# Mutating a nanobody against a Campylobacter lactoferrin binding protein

The target is lactoferrin binding protein from Campylobacter, possibly a single domain of it: MKKSLLFVALCAFAGQLAAAEMPAACEEYKKVSYDFIDSMAKQAQAQGKKDFDVAATKKEFEADYASIKKMSKEEQESTCNQGIAEVKELENMLKMMGSIK

The starting nanobody, numbered sequentially like the target, is: QVQLQESGGGLVQAGGSLRLSCAASGNTDSNAAYGWYRQAPGKEREFVAGIFYGDGGLADSVKGRFTISRDNAKNTVYLQMNSLKPEDTAVYYCAAFDLGSLRMYWGQGTQVTVSS

Co-folded model of the target and the binder:
């Protein structure tokens, strides 16, 4: 049993390598996108404005995200960083319009 | 999947007016927001005006002079620019935000030149 801890550690490393498919930028992209969708839903409802469909919007995001999973890791990181920048620019526009805080 | 075409730019004397148009085509059904941005030589691109569904907003530097509107039937956003100043000289870009995919689309820009 001298190598039991080593086997567990090796399995953990192998599992960790398999689980680390997406760059950290892509987890951040998903987080900022979901937070933004929820924020916009609150603002649309507070203004008595049109039906903003949170579920459909998140579903469309998940389809786009699934296509990113098929890219190389370099392309994933570049694409996800661009996506973060675009969400932040939209947030900035809406803040400057006074539509969100 | 969205194409934007700006028009209406040109050369105008200070105090004059121009109306910019941004015609959107392609898959525009979930475009809830449009923006106008401008970039003067040697400067970073800056926000000018935006419209979120039916609500418009303006940057402080253009309030009282510019107006934004949209015609959903034509998929077109307008920027009415009055009392133009030489400082308004820039390339003006239309942007559209597809809220379904969170994609931002840019037009190629239209030059506005205001002579003193």
């Amino acid at each position: 049993m001298k190598k039991s801890l080593l086997f567990v550690a090796l399995c953990a490393f192998a599992g960790q390598l398999a689980a680390a498919e997406m760059p950290a930028a892509c987890e951040e992209y998903k987080k900022v996108s979901y937070d933004f969708i929820d924020s916009m839903a609150k603002q649309a409802q507070a203004q008595g404005k049109k039906d903003f469909d949170v579920a459909a919007t998140k579903k469309e995001f998940e389809a786009d995200y699934a296509s990113i999973k098929k890219m190389s890791k370099e392309e994933q990181e570049s694409t996800c960083n661009q996506g973060i920048a675009e969400v932040k620019e939209l947030e900035n526009m809406l803040k400057m319009m006074g539509s969100i805080k | 999947q969205v194409q934007l075409q700006e028009s209406g730019g040109g050369l105008v004397q200070a105090g004059g007016s121009l109306r910019l148009s941004c015609a959107a085509s392609g898959n525009t059904d979930s475009n809830a927001a449009y923006g106008w941005y401008r970039q003067a030589p040697g400067k970073e691109r800056e926000f000018v005006a935006g419209i979120f569904y039916g609500d418009g907003g303006l940057a402080d530097s253009v309030k009282g002079r510019f107006t934004i509107s949209r015609d959903n039937a034509k998929n077109t956003v307008y920027l009415q620019m009055n009392s133009l100043k030489p400082e308004d000289t820039a390339v003006y870009y239309c942007a559209a935000f597809d809220l379904g995919s969170l994609r931002m689309y840019w037009g190629q820009g239209t030059q506005v030149t205001v002579s003193s």

All structures and outcomes here are computed predictions, and no binding has been measured.

## 1. F52Y/M104A

The pair F52Y/M104A is predicted to strengthen binding. In CDR2, Phe52 rests on the target's Met40 and Leu94, whereas Tyr52 only grazes Leu94 and Met97. In CDR3, Met104 lies against target Glu86 and Glu89; Ala104 keeps Glu86 and adds a backbone hydrogen bond to it. The binder's Phe97 and Leu99 also gain packing, so the smaller side chain may let CDR3 settle closer, although neither mutation is isolated. This candidate becomes the running best.

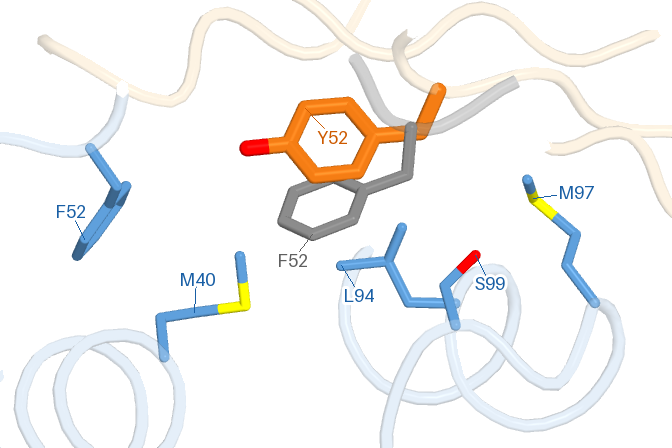
F52Y near target Met40, Leu94 and Met97, with the old side chain gray, the new one orange and target residues blue. Dashes in these pictures mark polar contacts in a single prediction; a bond that most other predictions lack is treated as absent in the text.

## 2. Y34F/S101K

Y34F/S101K gives a poorer predicted binder and is dropped. CDR1 residue 34 skims target Met93 with or without its hydroxyl. In CDR3, Lys101 lies against target Glu60 as serine does, forming no salt bridge. Meanwhile, the binder's Asp55 loses its salt bridge to target Lys49 and its Leu99 leaves target Phe52, which may explain the decline.

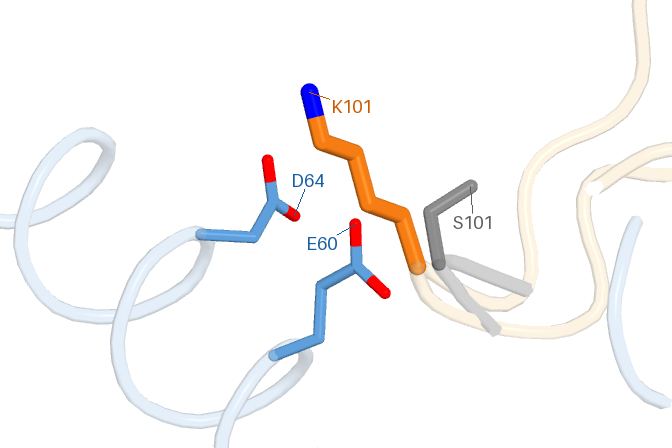
S101K beside target Glu60 and Asp64.

## 3. D55L

On its own, D55L is predicted to weaken binding. The CDR2 aspartate pairs with target Lys49, while leucine, which cannot form that salt bridge, merely brushes target Met97. The binder's Leu99 also trades target Phe52 for Met40. The position seems to suit a polar side chain, and Asp55 stays.

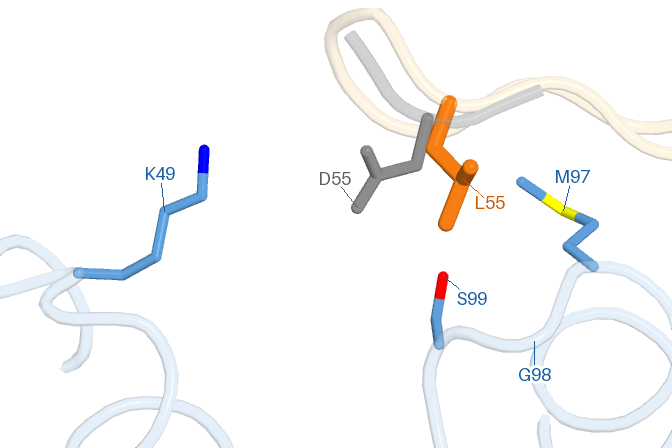
D55L with target Lys49, Met97 and Ser99.

## 4. G50S/G100D

Predicted binding is far weaker with G50S/G100D, which is discarded. The model cannot place this candidate reliably, so its contacts are unknown. In the running best, CDR2 Gly50 sits near target Met93 and Met97, and CDR3 Gly100 near target Thr57 and Glu60. Serine might crowd the methionines, or aspartate might be repelled by the glutamate.

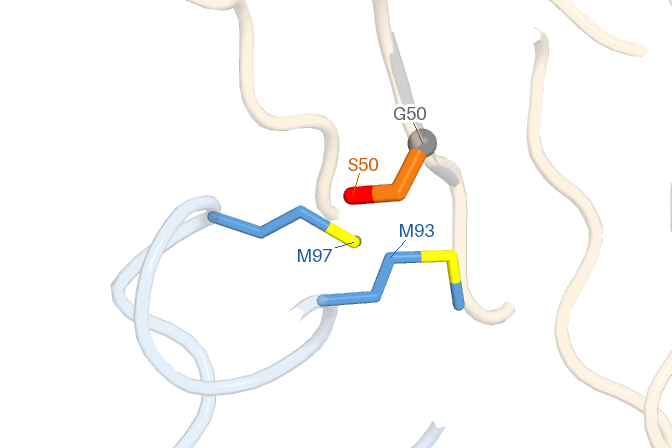
G50S near target Met93 and Met97, with the variant laid onto the earlier pose.

## 5. Y52R/L102I

Y52R/L102I makes a much poorer predicted binder and is not kept. Arg52 reaches target Met40, bringing a charge to a nonpolar patch. Leu102 in CDR3 fits among target Ser33, Phe36, Ile37 and Val87, but isoleucine, branching nearer the backbone, retains only Ile37 and Val87. Framework Tyr37 also loses target Glu89, and the binder's Asp55 loses its salt bridge. Either mutation could be responsible.

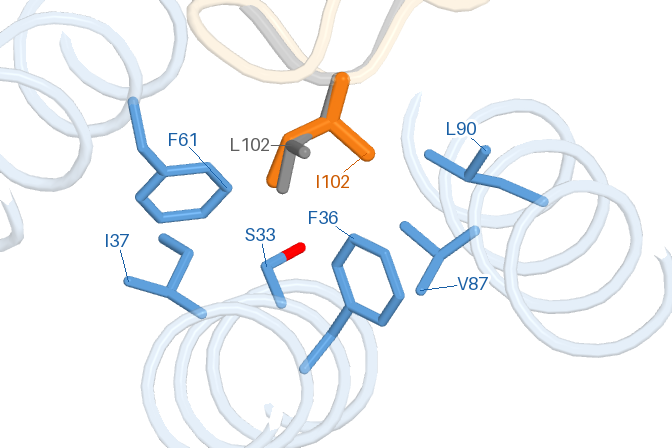
L102I among target Ser33, Phe36, Ile37 and Val87.

## 6. I51V/S101R

The combination I51V/S101R is predicted to weaken binding, leaving the running best unchanged. CDR2 residue 51 only grazes target Met97 in either form. Arg101 turns serine's simple contact with target Glu60 into a salt bridge, and the binder's Asp98 no longer sits near that like charge. Both changes look favorable, but the binder's Leu99 shifts from target Phe52 to Met40, and that rearrangement may outweigh them.

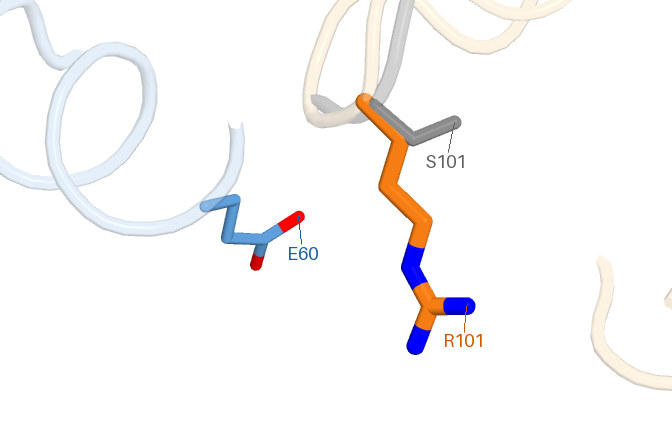
S101R beside target Glu60.

## 7. G57A/G100R

With G57A/G100R, the nanobody is a better predicted binder. Gly57 in CDR2 scarcely reaches target Met97, whereas alanine's methyl group nestles against Met96 and Met97. Arg100 replaces glycine's faint contacts with packing on target Ala56, without a salt bridge. The binder's Tyr52 and Asp55 now also lean on Met97, Asp55 hydrogen-bonds to target Ser99, and the binder's Asp98 is clear of target Glu60. Closer packing and less repulsion may both contribute. The two mutations are carried forward together.

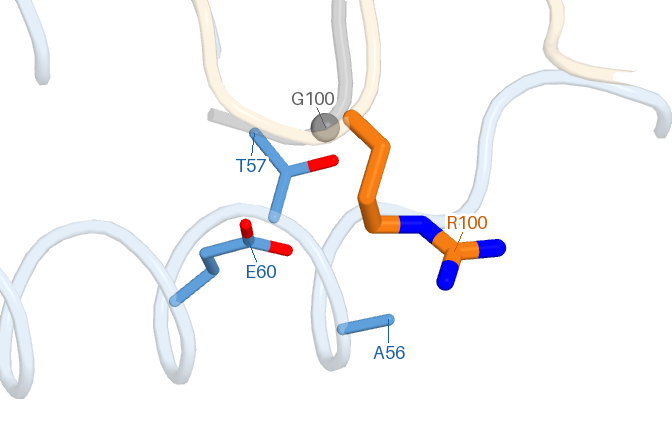
G100R near target Ala56, Thr57 and Glu60.

## 8. Y34V/L99V

Y34V/L99V is predicted to weaken binding substantially and is set aside. Residue 34 remains in marginal contact with target Met93. Leu99 in CDR3 packs against target Met40, Phe52 and Leu90, while the shorter valine hardly reaches them, probably leaving this hydrophobic site underfilled. The binder's Arg100 swaps target Ala56 for a salt bridge to Glu60, but the binder's Asp98 again approaches that glutamate.

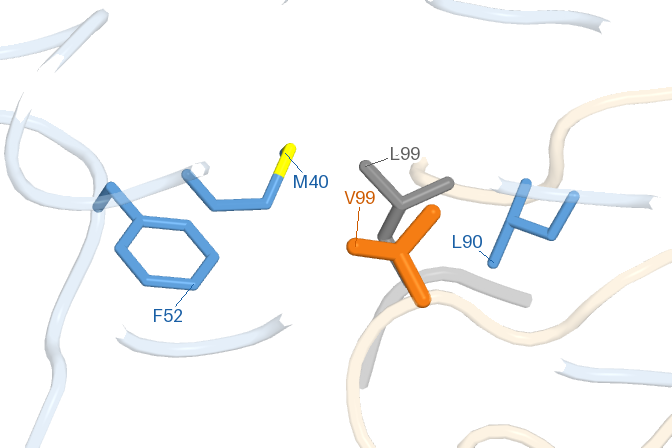
L99V among target Met40, Phe52 and Leu90.

## 9. I51V/F97R

A far poorer predicted binder results from I51V/F97R, and neither mutation is retained. Residue 51 again only skims target Met97. The ring of CDR3 Phe97 covers target Glu89, Leu90 and Met93; arginine keeps Leu90 and hydrogen-bonds to the backbone of target Glu86, but abandons the other two. Framework Arg45 gains a salt bridge to Glu89 as framework Tyr37 loses its hydrogen bond there. The new polar contacts appear to be a poor substitute for aromatic packing.

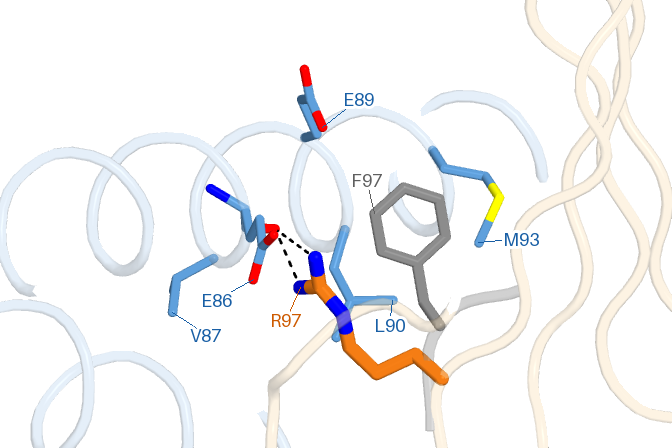
F97R with target Glu86, Glu89, Leu90 and Met93.

## 10. G50L/A104Y

G50L/A104Y is predicted to weaken binding sharply and is rejected. Leu50 presses on target Met96 and Met97, where glycine makes little contact. Tyr104 lies against target Glu86 and Glu89 but lacks alanine's backbone hydrogen bond. The whole pose shifts, separating framework Tyr37 and Phe47 from target Glu89 and Met93, respectively. One or both new side chains are probably too bulky for the original fit.

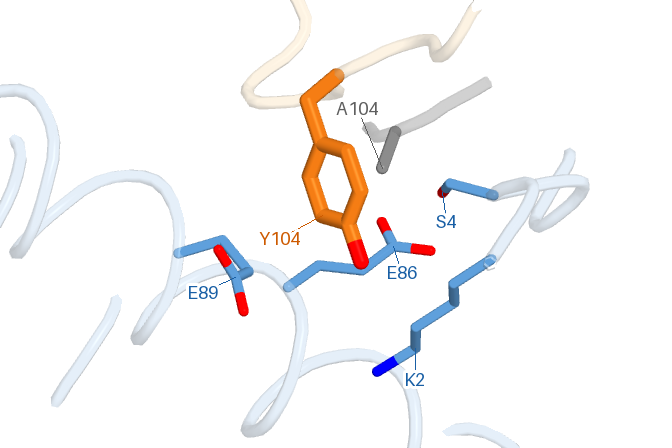
A104Y near target Glu86 and Glu89.

## 11. G35Y/Y53R

The candidate carrying G35Y/Y53R is a much poorer predicted binder and goes no further. In CDR1, Gly35 is just within reach of target Met93, while Tyr35 packs against Leu90 and Met93. In CDR2, Arg53 replaces tyrosine's hydrogen bond to target Asp51 with a salt bridge. However, the binder's Phe97 loses target Glu89 and Met93, and its Leu99 loses target Phe52. The added ring may be competing with Phe97 for the same surface.

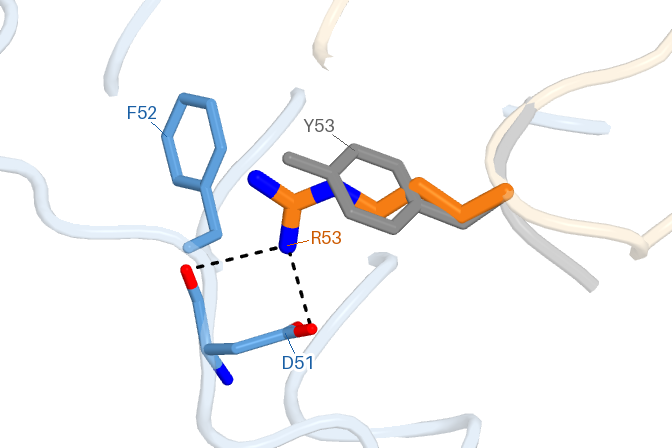
Y53R near target Asp51 and Phe52, with the old binder laid onto the new pose.

## 12. Y53G/A104I

Predicted binding weakens with Y53G/A104I, so the running best stands. Gly53 gives up tyrosine's hydrogen bond to target Asp51 and makes no lasting contact, and the binder's Asp55 slips off target Met97. Ile104 preserves the backbone hydrogen bond to target Glu86 and adds packing on Glu89. The losses in CDR2 are the more visible explanation, though isoleucine is not tested alone.

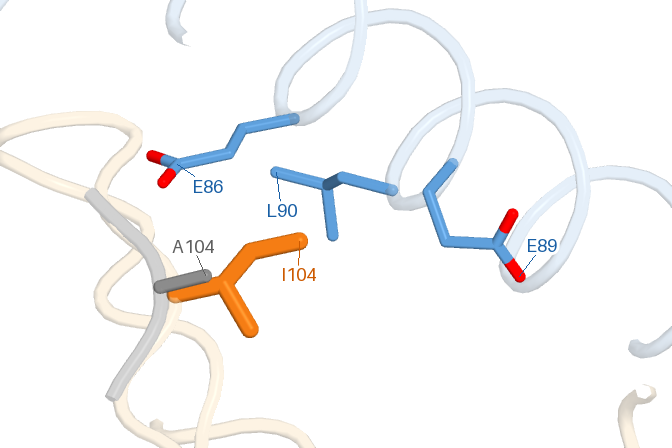
A104I beside target Glu86, Glu89 and Leu90.

## 13. R103K

The single mutation R103K is predicted to strengthen binding. In CDR3, Arg103 forms a salt bridge with target Glu86, whereas lysine pairs with target Asp64. The shorter side chain may suit that partner's position, but the contacts alone do not show why the exchange is favored. Lys103 joins the running best.

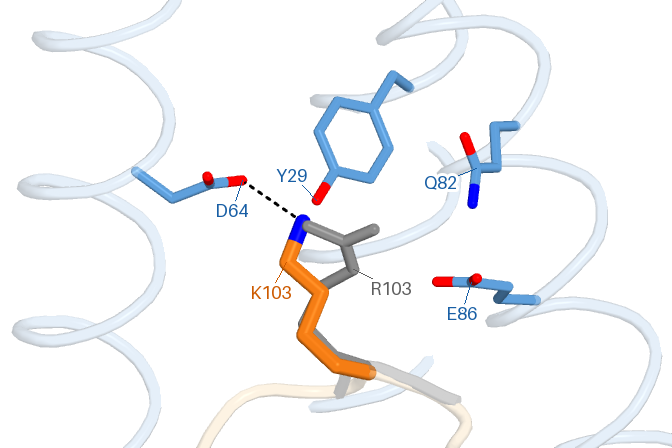
R103K with target Asp64 and Glu86.

## 14. D55L

Applied to the updated running best, D55L yields a poorer predicted binder and is again dropped. Here Asp55 rests on target Met97 and hydrogen-bonds to target Ser99. Leucine keeps the packing but cannot supply the side-chain hydrogen bond, and the binder's Tyr52 loses target Met40. In both backgrounds, leucine removes a polar contact, which plausibly accounts for the cost.

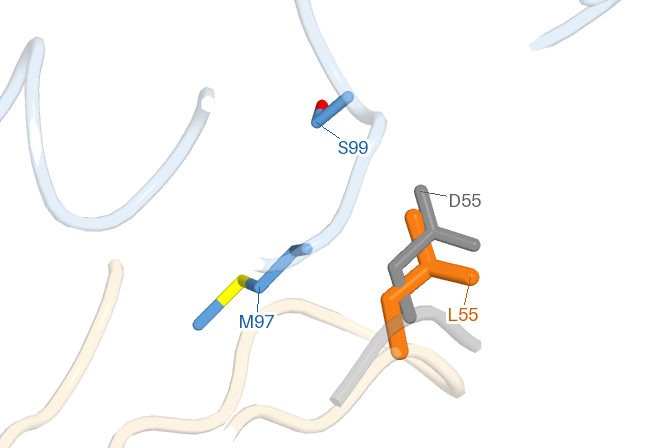
D55L beside target Met97 and Ser99.

## 15. F97G/L102G

F97G/L102G is predicted to weaken binding severely and is abandoned. No dependable binding arrangement emerges. The mutations strip away Phe97's cover of target Glu89, Leu90 and Met93, along with Leu102's fit against target Phe36, Ile37, Thr57 and Val87. Lost hydrophobic packing is the likely cause, perhaps compounded by a more flexible CDR3.

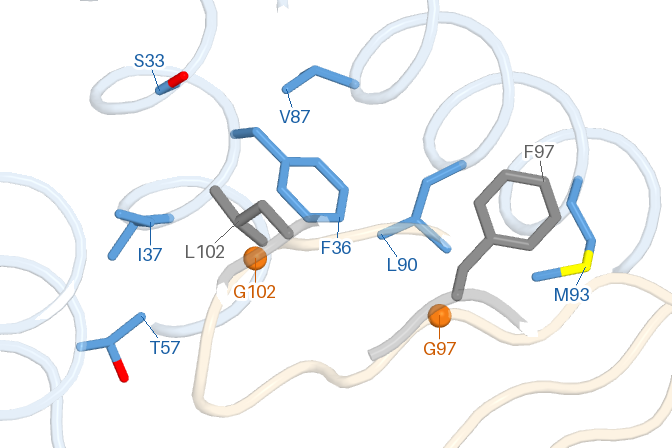
F97G and L102G near target Phe36, Ile37, Val87, Leu90 and Met93.

## 16. L99I

L99I produces a poorer predicted binder, and leucine is retained. Isoleucine keeps target Phe52 and Leu90 but misses Met40, while target Thr57 exchanges the binder's Leu102 for its Arg100. Together with the valine candidate, this suggests that the site needs leucine's reach and is less well filled by side chains branching near the backbone.

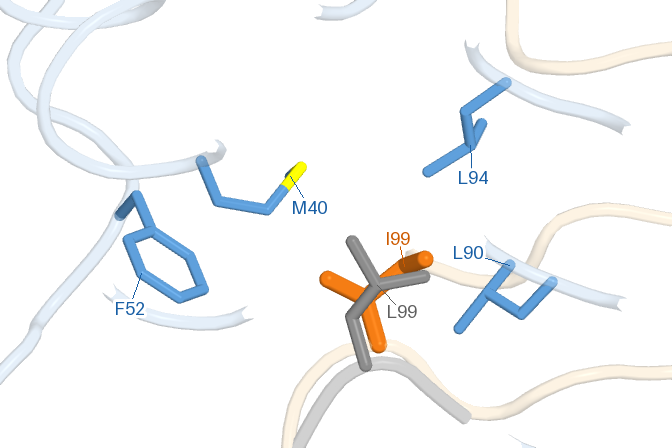
L99I among target Met40, Phe52, Leu90 and Leu94.

## The resulting design and what the target favors

The best design overall is candidate 13, carrying F52Y/G57A/G100R/R103K/M104A. It is a far better predicted binder than the start, and its interface is modelled with confidence.

Its sequence is: QVQLQESGGGLVQAGGSLRLSCAASGNTDSNAAYGWYRQAPGKEREFVAGIYYGDGALADSVKGRFTISRDNAKNTVYLQMNSLKPEDTAVYYCAAFDLRSLKAYWGQGTQVTVSS

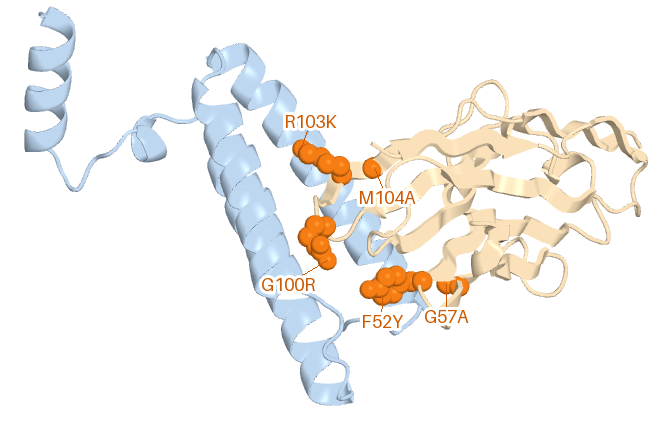
The final complex, with the target pale blue, the binder pale orange and side chains that differ from the start as orange spheres.

The predictions favor hydrophobic CDR3 side chains fitted closely to the target's helices. The binder's Phe97 supplies a ring over target Leu90 and Met93, its Leu99 spans target Met40, Phe52 and Leu90, and its Leu102 sits against target Phe36, Ile37 and Val87. The binder's Phe47, Tyr52 and Ala57 extend this packing across the target's Met93, Met96 and Met97.

Around that core, the favored designs keep polar binder residues: Tyr37 for target Glu89, Tyr53 for target Asp51, Asp55 for target Ser99, and Lys103 for target Asp64. Binder residues Tyr52, Ala57, Arg100 and Ala104 each arrive in a beneficial pair, so their individual value remains uncertain.

On the binder, the predictions argue against leucine at 55 and isoleucine at 99. Paired mutations also suggest avoiding the loss of the ring at 97, shorter or β-branched side chains at 99 and 102, replacement of Gly35 or Gly50, bulk at 104, and long basic residues at 101. New salt bridges do not rescue the candidates in which the hydrophobic packing is disturbed.